The target is an FeS cluster biogenesis domain-containing protein from Thermoactinomyces, and the sequence shown may be one domain of it. Proteins of this family are associated with the assembly of iron-sulfur clusters. The binder is an antibody Fv, a paired heavy and light variable domain. Every structure, contact and ranking described here is computed; nothing has been measured. Residues are numbered sequentially along each chain.

Target sequence: MEISDLAAGKLHWLLYQEQQSENHPLGVKIVSLTSGCNSPVYALEITETDPACEQENIKGIPFMWQAGEKEWIQGLKIDYDPVRRKFSLTHQHPPRMPDCPIA

Starting design: VH: EVQLVESGGGLVQPGGSLRLSCVASGFINEYLVMNWVRQAPGKGLEWLSYINSDGSTIYYADSVKGRFTISRDNAKNSMYLQMNSLRAEDTAVYYCVRSIDHKNLYVLFRRYISWGQGTLVTVSS VL: DIVMTQSPLSLPVTPGEPASISCRSSQSLEQFDLTLLDWYLQKPGQSPQLLIYLADDRESGVPDRFSGSGSGTDFTLKISRVEAEDVGVYYCMQSRGLMTFGQGTRLEIK

Modelled complex:
């Protein structure tokens, strides 16, 4: 998984702000809102770290995701558009399961 | 693609009861929530009720609180609206709406929301 | 509850001309970096369909003549050139709290 410096800086700022009101260490959870053979829809949640999740520190950010999703996660690229003030997510080479029908 | 199918609408007398069902295709996780929204003839959209993924959090609009009960059965991919003490002003098309709980989501890369086709409830003497 | 107020409520438009719809909320719709304001079109006899989400992101398949703008409590939907298939009722909706809707704007061809 890759993250641009702009996106990493923005996530650090969000983590810092949220940590001010929390006693537990926080991380960035990559959440899949869909499942199955279709390309996942992702969101980012700032929440306390969960030992049941797989974790990776990238540019000083503690990322985590549900176990078994690493193949999808490892090819993600997170970027940030400072003009629109929005994150973007791309997957240049999404994995394809051989026995899944293409929707 | 998620499809939502409402059923159980019909004609009922004032003071009567009716149970609406919504069958939702797709999977369930802690971020996907269900709502009931209605639209009276010639009127706008009115939110009625919310239920989270495991049913632990439920909300009602004041207009239906105490008369309507939302529930779900995740084994059947179904949500229900039990409507009691029905009034003429409850006449409407009722929609189920599946959406995302934004409570702790800081970044969303696209919108995920689905509406059913609606089921007509008519409350008339 | 967050009250959503639309104007105008009725919008007759000559085909090919622009249209603009205003939506105001009783509270800010900003949560973290999300602007939790969506626009829907309900064509006659159909369920509402999403046009614009997060204030200014166009849903897939929505023509680029539709655009959203605004932040905080003040939002606008614009149609650069109205076409016959754009007839229907337009709703703004907020999802910062429990979802609530504007009153609707009926767009008609005159």
């Amino acid at each position: 998984m890759e993250i641009s410096d702009l996106a990493a800086g923005k996530l650090h700022w969000l983590l810092y702000q949220e940590q001010q009101s929390e006693n537990h260490p926080l991380g960035v959870k990559i959440v899949s809102l869909t499942s199955g053979c279709n390309s996942p829809v992702y969101a980012l949640e700032i929440t306390e770290t969960d030992p049941a999740c797989e974790q990776e520190n990238i540019k000083g950010i503690p990322f985590m995701w549900q176990a078994g999703e690493k193949e999808w996660i490892q090819g993600l690229k997170i970027d940030y558009d400072p003009v629109r003030r929005k994150f973007s997510l791309t997957h240049q080479h999404p994995p394809r399961m051989p026995d899944c029908p293409i929707a | 693609e998620v499809q939502l199918v409402e059923s159980g609408g019909g004609l009922v007398q004032p003071g009567g009861s009716l149970r609406l069902s919504c069958v939702a295709s797709g999977f369930i996780n802690e971020y996907l929530v269900m709502n009931w929204v209605r639209q009276a003839p010639g009127k706008g959209l009115e939110w009625l009720s919310y239920i989270n993924s495991d049913g632990s959090t439920i909300y009602y609009a004041d207009s239906v609180k105490g008369r309507f009960t939302i529930s779900r059965d995740n084994a059947k991919n179904s949500m229900y609206l039990q409507m009691n003490s029905l009034r003429a002003e409850d006449t409407a098309v009722y929609y189920c709406v599946r959406s995302i709980d934004h409570k702790n989501l800081y970044v969303l890369f696209r919108r995920y929301i689905s509406w059913g086709q609606g089921t007509l409830v008519t409350v008339s003497s | 509850d967050i009250v959503m107020t639309q104007s105008p409520l009725s919008l007759p438009v000559t085909p090919g001309e622009p249209a603009s719809i205003s939506c105001r909320s009783s509270q800010s719709l900003e949560q973290f970096d999300l602007t939790l304001l969506d626009w829907y079109l309900q064509k006659p006899g159909q369920s509402p369909q999403l046009l614009i989400y997060l204030a200014d992101d166009r849903e897939s398949g929505v023509p680029d003549r539709f655009s959203g703008s605004g932040s905080g409590t003040d939002f606008t939907l614009k149609i650069s050139r109205v076409e016959a298939e754009d007839v229907g009722v337009y709703y703004c909706m907020q999802s910062r709290g429990l979802m609530t809707f504007g009153q609707g704007t009926r767009l008609e061809i005159k």

The site combines one face of a helix (Lys10, Leu11, Leu14, Glu18) with neighboring strands and loops. The strand from Tyr42 to Thr47 runs through its middle, flanked by Leu33, Thr34 and Ser35 on one side and by Phe87, Ser88 and Leu89 on another. The surface is greasy in the center, with acidic residues (Glu18, Glu22, Glu45) in one area and basic ones (Lys10, Arg84, Arg85, Lys86) in another.

In the starting design, the heavy-chain CDR-H3 lies along the central strand. Its Tyr106 and Val107 both pair backbone to backbone with the target's Leu44, and its Phe109 covers Leu44, Phe87 and Leu89. Heavy-chain Phe27, Asn29 and Tyr31 reach the Val31 to Ser35 stretch. Light-chain Asp33, Asp56 and Asp57 face the basic residues.

## Heavy-chain F109Y, light-chain L54I / D57F

This design joins heavy-chain F109Y with light-chain L54I / D57F, and it is a far poorer predicted binder than the starting design, which remains the running best. Phe109 packs on target residues from Tyr42 to Leu44 and from Phe87 to Leu89, Leu54 bonds through its backbone to Lys86, and Asp57 forms salt bridges with Arg84 and Lys86. The model gives no trustworthy placement for the replacements. One likely contributor is D57F, which removes a negative charge facing two positive ones, but the three mutations cannot be separated.

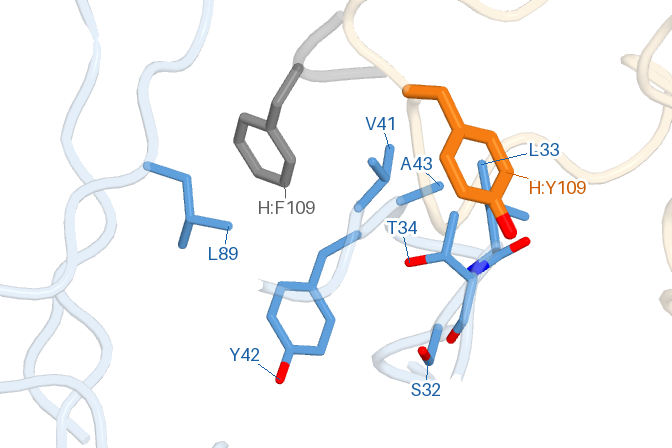
Heavy-chain F109Y laid onto the earlier design's pose, with the old side chain in gray, the new one in orange and target residues in blue, including Leu33, Tyr42, Ala43 and Leu89. In every panel, a dashed line is a polar contact in that particular model; the text counts only contacts that most of the models share.

## Heavy-chain L105W / V107I, light-chain D57K

Heavy-chain L105W / V107I comes together with light-chain D57K, and the design scores below the running best in predicted binding, so nothing is carried forward. Leu105 packs on the target's Ala43, while Val107 pairs with the backbone of Leu44 and touches Phe87. Again the new side chains have no reliable modelled position. D57K probably hurts, since it sets a lysine where an aspartate had been paired with the target's Arg84 and Lys86, though its share of the loss is unknown.

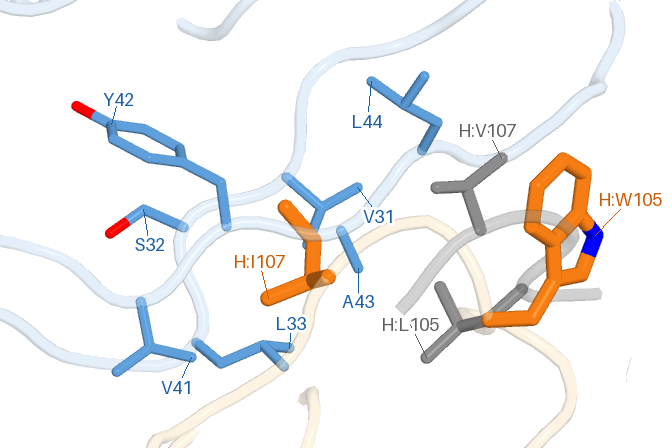
Heavy-chain L105W / V107I laid onto the earlier design's pose, near target residues Leu33, Tyr42, Ala43 and Leu44.

## Heavy-chain F109S

Here F109S stands alone, and predicted binding is about level with the running best, which is kept. The serine gives up the broad packing of Phe109 and retains contact only with the target's Tyr42 and Leu89. In return it pairs with Tyr42 backbone to backbone, and its side chain also bonds to that residue's backbone. Nearby, Tyr106 gains contact with Leu14, Val107 with Leu89, and the Arg110 side chain bonds to the backbone of Ser39. These gains may offset the lost greasy surface.

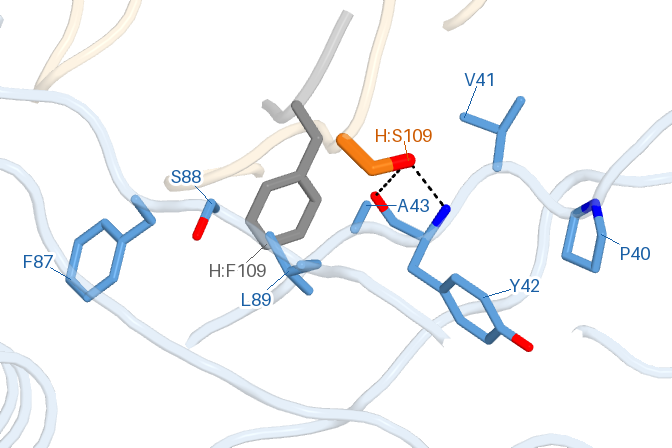
Heavy-chain F109S beside target residues Tyr42, Ala43, Phe87, Ser88 and Leu89.

## Heavy-chain Y106H

With the single heavy-chain mutation Y106H, the design is predicted to strengthen binding by a large margin and becomes the running best. Tyr106 already bonds to the target's Glu18, packs on Glu18 and Ile46, and pairs with the backbone of Leu44. His106 keeps all of this and adds a side-chain hydrogen bond to the backbone of Ile46. A smaller, polar aromatic ring plausibly suits this mixed spot, yet one extra bond seems a thin explanation for so large a gain.

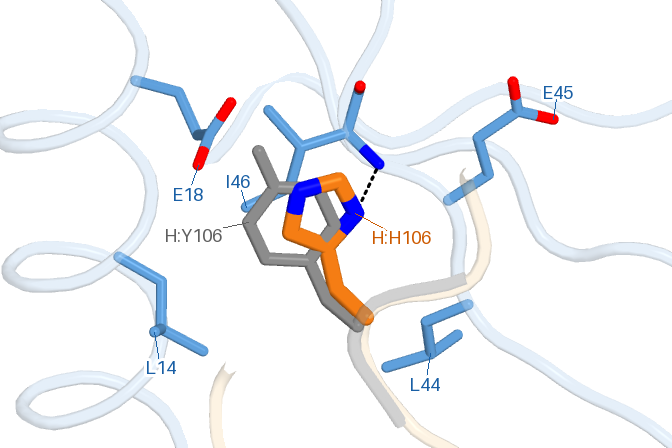
Heavy-chain Y106H beside target residues Leu14, Glu18, Leu44, Glu45 and Ile46.

## Heavy-chain L105Y / L108G, light-chain D56Y

Adding heavy-chain L105Y / L108G and light-chain D56Y to the running best is predicted to weaken binding severely, and the three are dropped. Before the change, Leu105 packs on the target's Ala43, Leu108 only grazes that same residue, and Asp56 forms salt bridges with Arg84 and Lys86. Afterward the model cannot settle on a dependable interface. D56Y may well contribute, because tyrosine lacks the charge that pairs with those two basic residues.

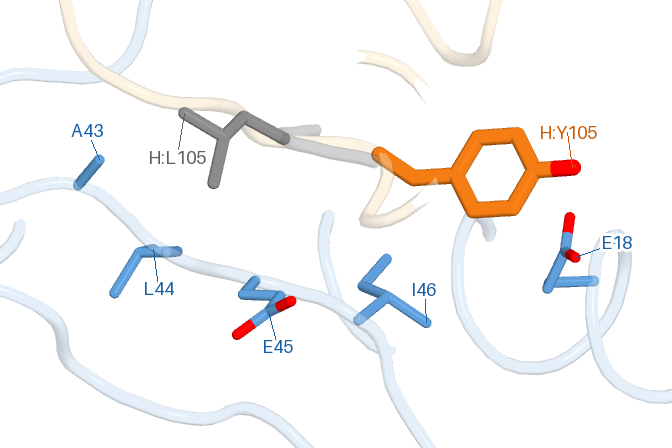
Heavy-chain L105Y beside target residues Glu18, Ala43, Leu44, Glu45 and Ile46.

## Heavy-chain H106L / L108P, light-chain E59A

The next design carries heavy-chain H106L / L108P with light-chain E59A; it falls far below the running best in predicted binding and is set aside. Leu106 packs on the target's Leu14, Leu44, Ile46 and Phe87 and keeps the backbone pairing with Leu44, but it loses the bonds to Glu18 and to the backbone of Ile46. Pro108 merely grazes Phe87, and light-chain residue 59 has no steady contact either way. The binder also shifts, costing Val107 its backbone pairing with Leu44 and Ile100 its contact with Leu33. A leucine side chain cannot hydrogen-bond to Glu18, which may be part of the problem.

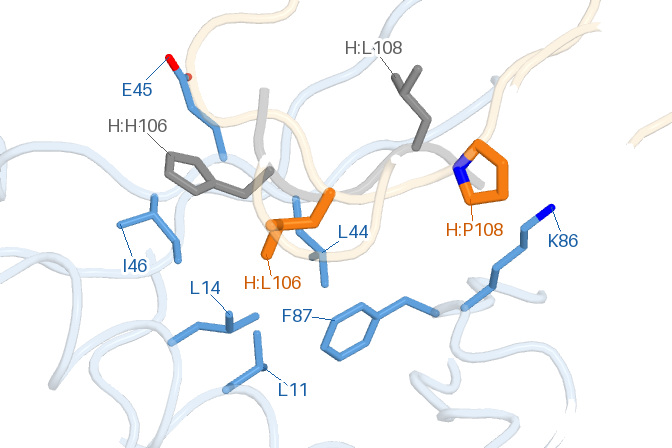
Heavy-chain H106L / L108P beside target residues Leu14, Leu44, Ile46 and Phe87.

## Heavy-chain L32I / L105M / R110M

Three heavy-chain mutations, L32I / L105M / R110M, make a poorer predicted binder, and the running best stands. Met105 still packs on the target's Ala43 and Met110 still packs on Val41, just as Leu105 and Arg110 do. Ile32 loses only a faint touch on Leu33. Heavy-chain Glu30 even moves away from the like-charged Glu45 of the target, which ought to help if anything. The contacts therefore do not explain the loss.

## Heavy-chain E30K / H106R / F109V

When heavy-chain E30K / H106R / F109V are introduced together, predicted binding is diminished, and the running best is unchanged. Lys30 removes the like-charge clash with the target's Glu45 but finds no steady partner. Arg106 forms a salt bridge with Glu18 and still packs on Glu18 and Ile46, while the bonds to the backbones of Leu44 and Ile46 vanish. Val109 keeps only Leu89 out of the six residues that Phe109 covers. The smaller side chain probably leaves greasy surface uncovered, though the trio cannot be untangled.

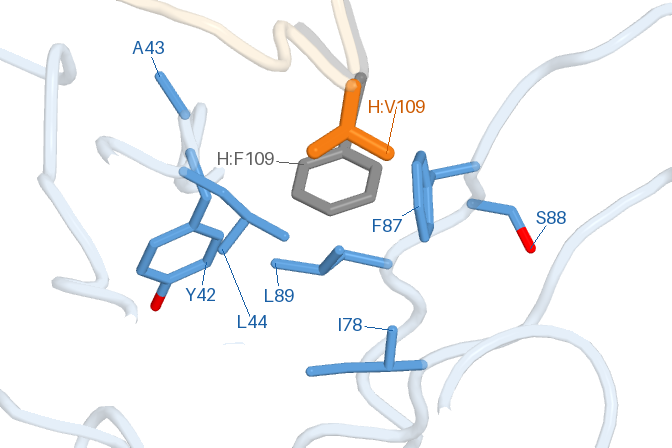
Heavy-chain F109V beside target residues Tyr42, Leu44, Phe87, Ser88 and Leu89.

## Heavy-chain N104R / L105R / H106Y

Now heavy-chain N104R / L105R / H106Y change three neighbors at once, returning residue 106 to tyrosine, and the result is a better predicted binder and the new running best. Arg104 keeps the packing on the target's Glu45 and adds a salt bridge to it. Arg105, in place of a leucine that touched only Ala43, forms salt bridges with Glu18 and Glu22, packs on Ile46 and bonds to its backbone through both backbone and side chain. The binder shifts: Tyr106 now packs on Ala43 and Glu45, and Val107 gains Leu14 and Ile46. Two positive charges entering an acidic patch offer a sensible reason, but the credit belongs to the set.

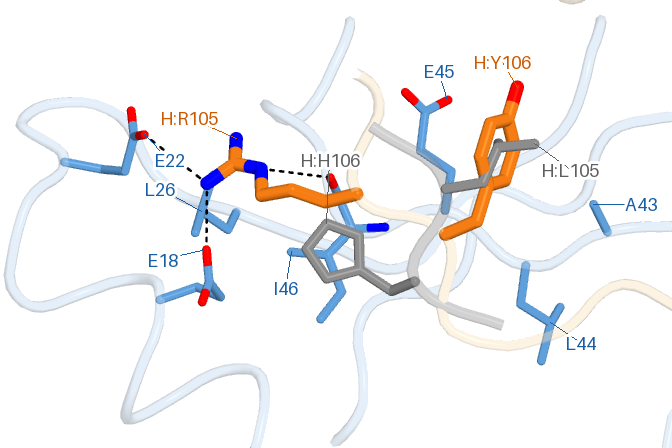
Heavy-chain L105R / H106Y beside target residues Glu18, Glu22, Ala43, Glu45 and Ile46.

## Heavy-chain I100P / L108I, light-chain F32I

Heavy-chain I100P / L108I plus light-chain F32I score below the running best in predicted binding and are not kept. In the shifted pose Leu108 does much of the work Phe109 once did, packing on the target's Leu44, Phe87, Ser88 and Leu89 and pairing with the backbone of Leu44. Ile108 loses only Ser88, Ile32 keeps the contacts of Phe32 with Leu14, Glu18 and Ile46, and residue 100 touches nothing steadily in either version. Elsewhere, light-chain Asp33 loses its bond to Tyr80 and its salt bridge with Arg85. That lost charge pairing may matter, but its cause is unclear.

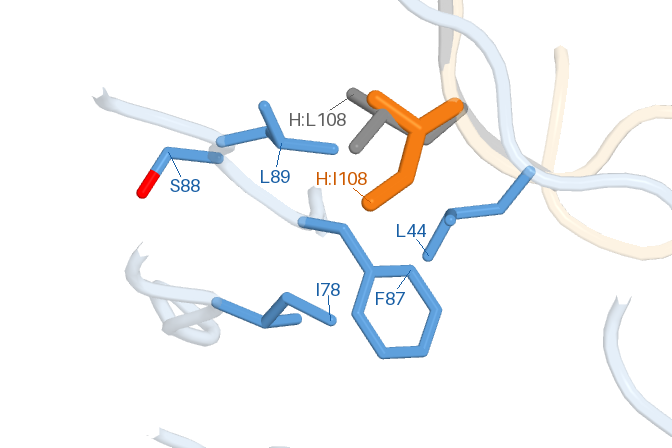
Heavy-chain L108I beside target residues Leu44, Phe87, Ser88 and Leu89.

## Heavy-chain R105W

On its own, heavy-chain R105W gives a far poorer predicted binder, leaving the running best in place. Arg105 holds the target's Glu18 and Glu22 by salt bridges and is bonded to the backbone of Ile46; Trp105 merely skims Leu44 and Glu45. The pose moves, so Phe109 regains Tyr42, Leu44 and Phe87, while Tyr106 loses Ala43 and Val107 loses Leu14 and Ile46. Tryptophan is large but uncharged, so it likely cannot replace the pairing with the two glutamates.

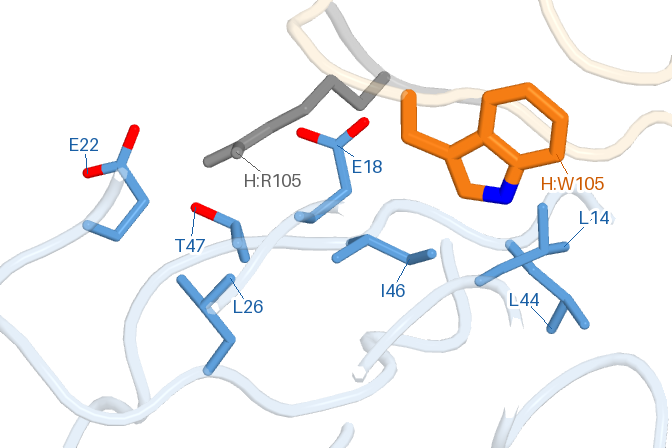
Heavy-chain R105W beside target residues Glu18, Glu22, Leu44 and Ile46.

## Heavy-chain Y106A

The single heavy-chain mutation Y106A is predicted to weaken binding greatly, and it is not adopted. Tyr106 packs on the target's Ala43 and Glu45, whereas Ala106 has only marginal contact with Leu44 and Glu45. Its neighbor Arg105 also loses its packing on Ile46. The likely reason is size: alanine is too small to fill the space of the aromatic ring.

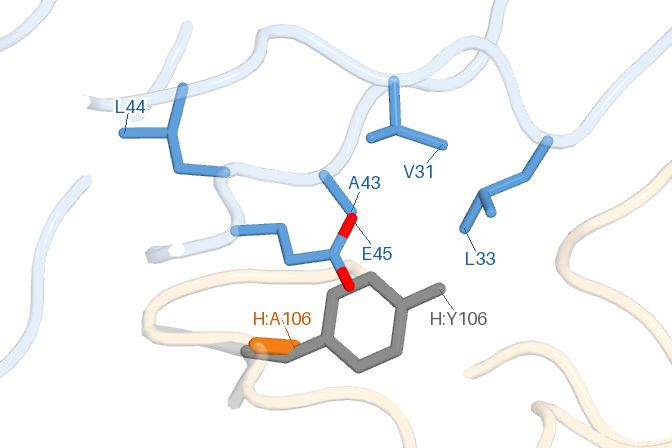
Heavy-chain Y106A beside target residues Leu33, Ala43, Leu44 and Glu45.

## Heavy-chain R105V / L108Y, light-chain D57N

Heavy-chain R105V / L108Y and light-chain D57N together put the design far below the running best in predicted binding, so all three are discarded. Val105 loses every salt bridge and hydrogen bond of Arg105 and only skims the target's Ala43 and Leu44. Tyr108 gives up the packing of Leu108 and its pairing with Leu44 for a slight touch on Tyr42. Asn57 does better, still bonding to Arg84 and Lys86, though without a charge. The loss of positive charge near Glu18 and Glu22 probably weighs heavily, but it is not isolated here.

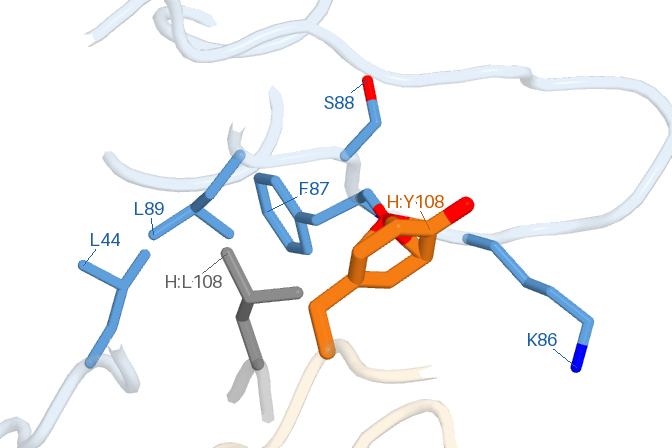
Heavy-chain L108Y beside target residues Leu44, Phe87, Ser88 and Leu89.

## Heavy-chain L108I, light-chain F32I / D33G

This design pairs heavy-chain L108I with light-chain F32I / D33G, and its predicted binding is worse than that of the running best, which holds. Ile108 keeps all the contacts of Leu108 and adds the target's Ala43. Ile32 loses Ile46 but still packs on Leu14 and Glu18. The greater change is at residue 33, where aspartate forms salt bridges with Lys10 and Arg85 and bonds to Tyr80, and glycine barely meets Arg85. Losing that negative charge is a reasonable suspect.

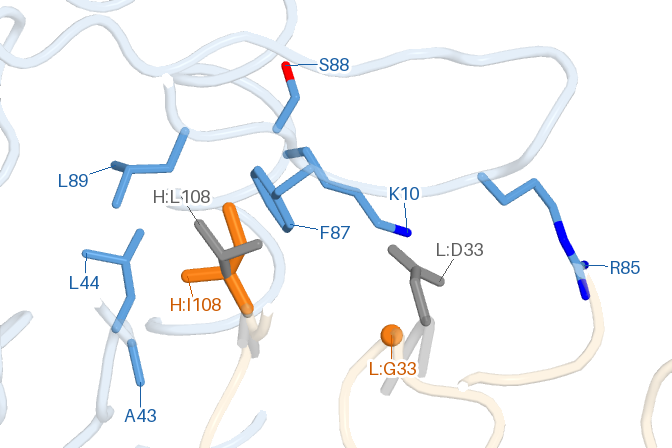
Heavy-chain L108I and light-chain D33G beside target residues Lys10, Leu44, Arg85, Phe87 and Leu89.

## Heavy-chain G26A / R104Y, light-chain D57N

Combining heavy-chain G26A / R104Y with light-chain D57N makes a far poorer predicted binder, and the running best carries on. Gly26 has no steady contact with the target, Arg104 forms a salt bridge with Glu45, and Asp57 does so with Arg84 and Lys86. The altered design has no interface the model can place with assurance. R104Y and D57N each remove a charge that has an opposite partner on the target, which may explain some of the drop.

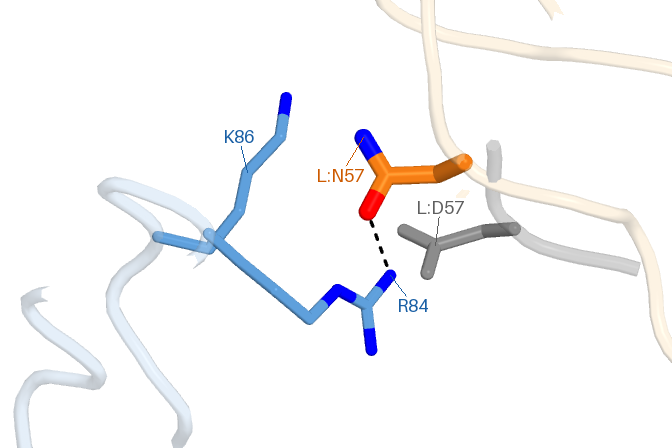
Light-chain D57N beside target residues Arg84 and Lys86.

## Heavy-chain R105I / Y106G, light-chain F32Y

With heavy-chain R105I / Y106G and light-chain F32Y, predicted binding is strongly diminished, and the design is passed over. The residues replaced are Arg105, with its salt bridges to the target's Glu18 and Glu22; Tyr106, packed on Ala43 and Glu45; and Phe32, packed on Leu14, Glu18 and Ile46. No dependable pose emerges. Glycine has no side chain to pack and isoleucine no charge to pair, so either heavy-chain change could plausibly contribute.

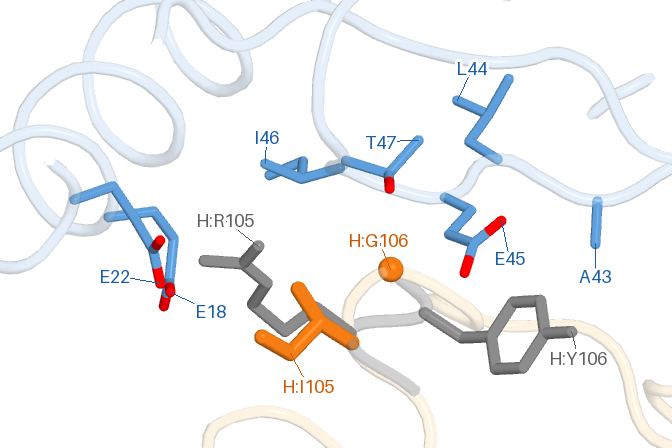
Heavy-chain R105I / Y106G beside target residues Glu18, Glu22, Ala43, Glu45 and Ile46.

## Heavy-chain F109I / R110G, light-chain D56N

Heavy-chain F109I / R110G and light-chain D56N jointly boost predicted binding, giving a new running best. Phe109 by now packs only on the target's Ala43; Ile109 keeps that and adds Leu33. Arg110 scarcely contacts Tyr42, while Gly110 pairs with it backbone to backbone. Asn56 exchanges two salt bridges for a backbone hydrogen bond to Arg84 and a hydrogen bond to Lys86. Isoleucine is still greasy, which likely suits Leu33 and Ala43, but no single mutation can claim the gain.

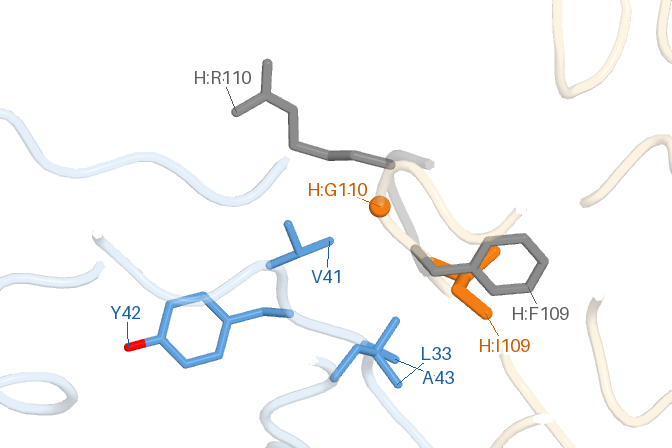
Heavy-chain F109I / R110G beside target residues Leu33, Val41, Tyr42 and Ala43.

## Heavy-chain R105I

Heavy-chain R105I, now alone and on the new running best, scores far below it in predicted binding and is rejected. Arg105 spans the target's Glu18, Glu22 and Ile46, while Ile105 packs only on Ala43. The pose shifts as well: Tyr31 turns to Glu45, Tyr106 bonds to Glu18 but leaves Ala43, and Val107 loses Leu14 and Ile46. As isoleucine is uncharged, the lost pairing with the glutamates is the likeliest reason.

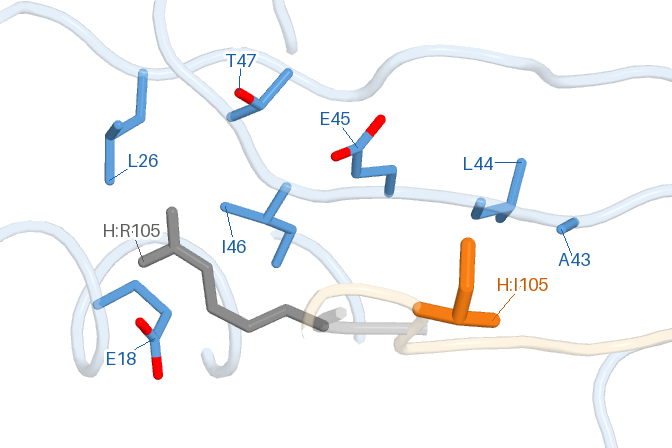
Heavy-chain R105I beside target residues Glu18, Ala43, Leu44, Glu45 and Ile46.

## What this target wants from a binder

The overall best is the design with heavy-chain F109I / R110G and light-chain D56N, built on the earlier arginine pair. Against the starting design it carries heavy-chain N104R / L105R / F109I / R110G and light-chain D56N, and it is a far better predicted binder.

Final design: VH: EVQLVESGGGLVQPGGSLRLSCVASGFINEYLVMNWVRQAPGKGLEWLSYINSDGSTIYYADSVKGRFTISRDNAKNSMYLQMNSLRAEDTAVYYCVRSIDHKRRYVLIGRYISWGQGTLVTVSS VL: DIVMTQSPLSLPVTPGEPASISCRSSQSLEQFDLTLLDWYLQKPGQSPQLLIYLANDRESGVPDRFSGSGSGTDFTLKISRVEAEDVGVYYCMQSRGLMTFGQGTRLEIK

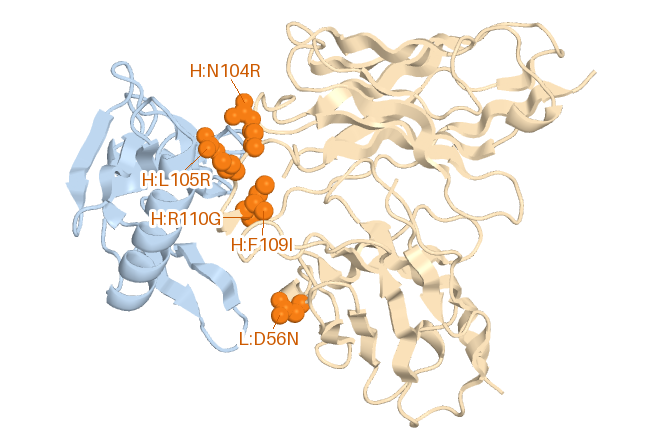
The whole final complex, with the target in pale blue, the binder in pale orange and the side chains that differ from the start as orange spheres.

The predictions favor a CDR-H3 that pairs with the target's central strand and carries positive charge toward its acidic patch. Heavy-chain residue 105 is the clearest case: once arginine is there, facing Glu18 and Glu22, tryptophan or isoleucine alone costs a great deal. Arginine at 104, facing Glu45, looks favorable too, but was never tested by itself.

Residue 106 wants an aromatic side chain, and which one may depend on its neighbors. Histidine alone improves on tyrosine in the starting setting, tyrosine belongs to the better set beside the two arginines, and alanine fails badly there. Leucine, arginine and glycine appear only in losing combinations.

Val107 and Leu108 supply the greasy contact with Leu14, Leu44, Ile46, Phe87 and Leu89. Leucine is the safe choice at 108, since every substitute tried there came in a losing combination, though isoleucine kept most of its contacts. Residue 109 is more forgiving: serine alone made little difference, and isoleucine was part of an improvement. Glycine at 110 shares that same uncertain credit.

On the light chain, the predictions favor keeping Asp33 and Asp57 opposite the target's basic residues and Phe32 against Leu14 and Ile46. Replacements at all three lost, but always in company, so this advice is tentative. Residue 56 tolerates asparagine, so a full charge is not essential there. Above all, avoid putting uncharged side chains at 105, shrinking residue 106, or placing positive charge beside Arg84 and Lys86.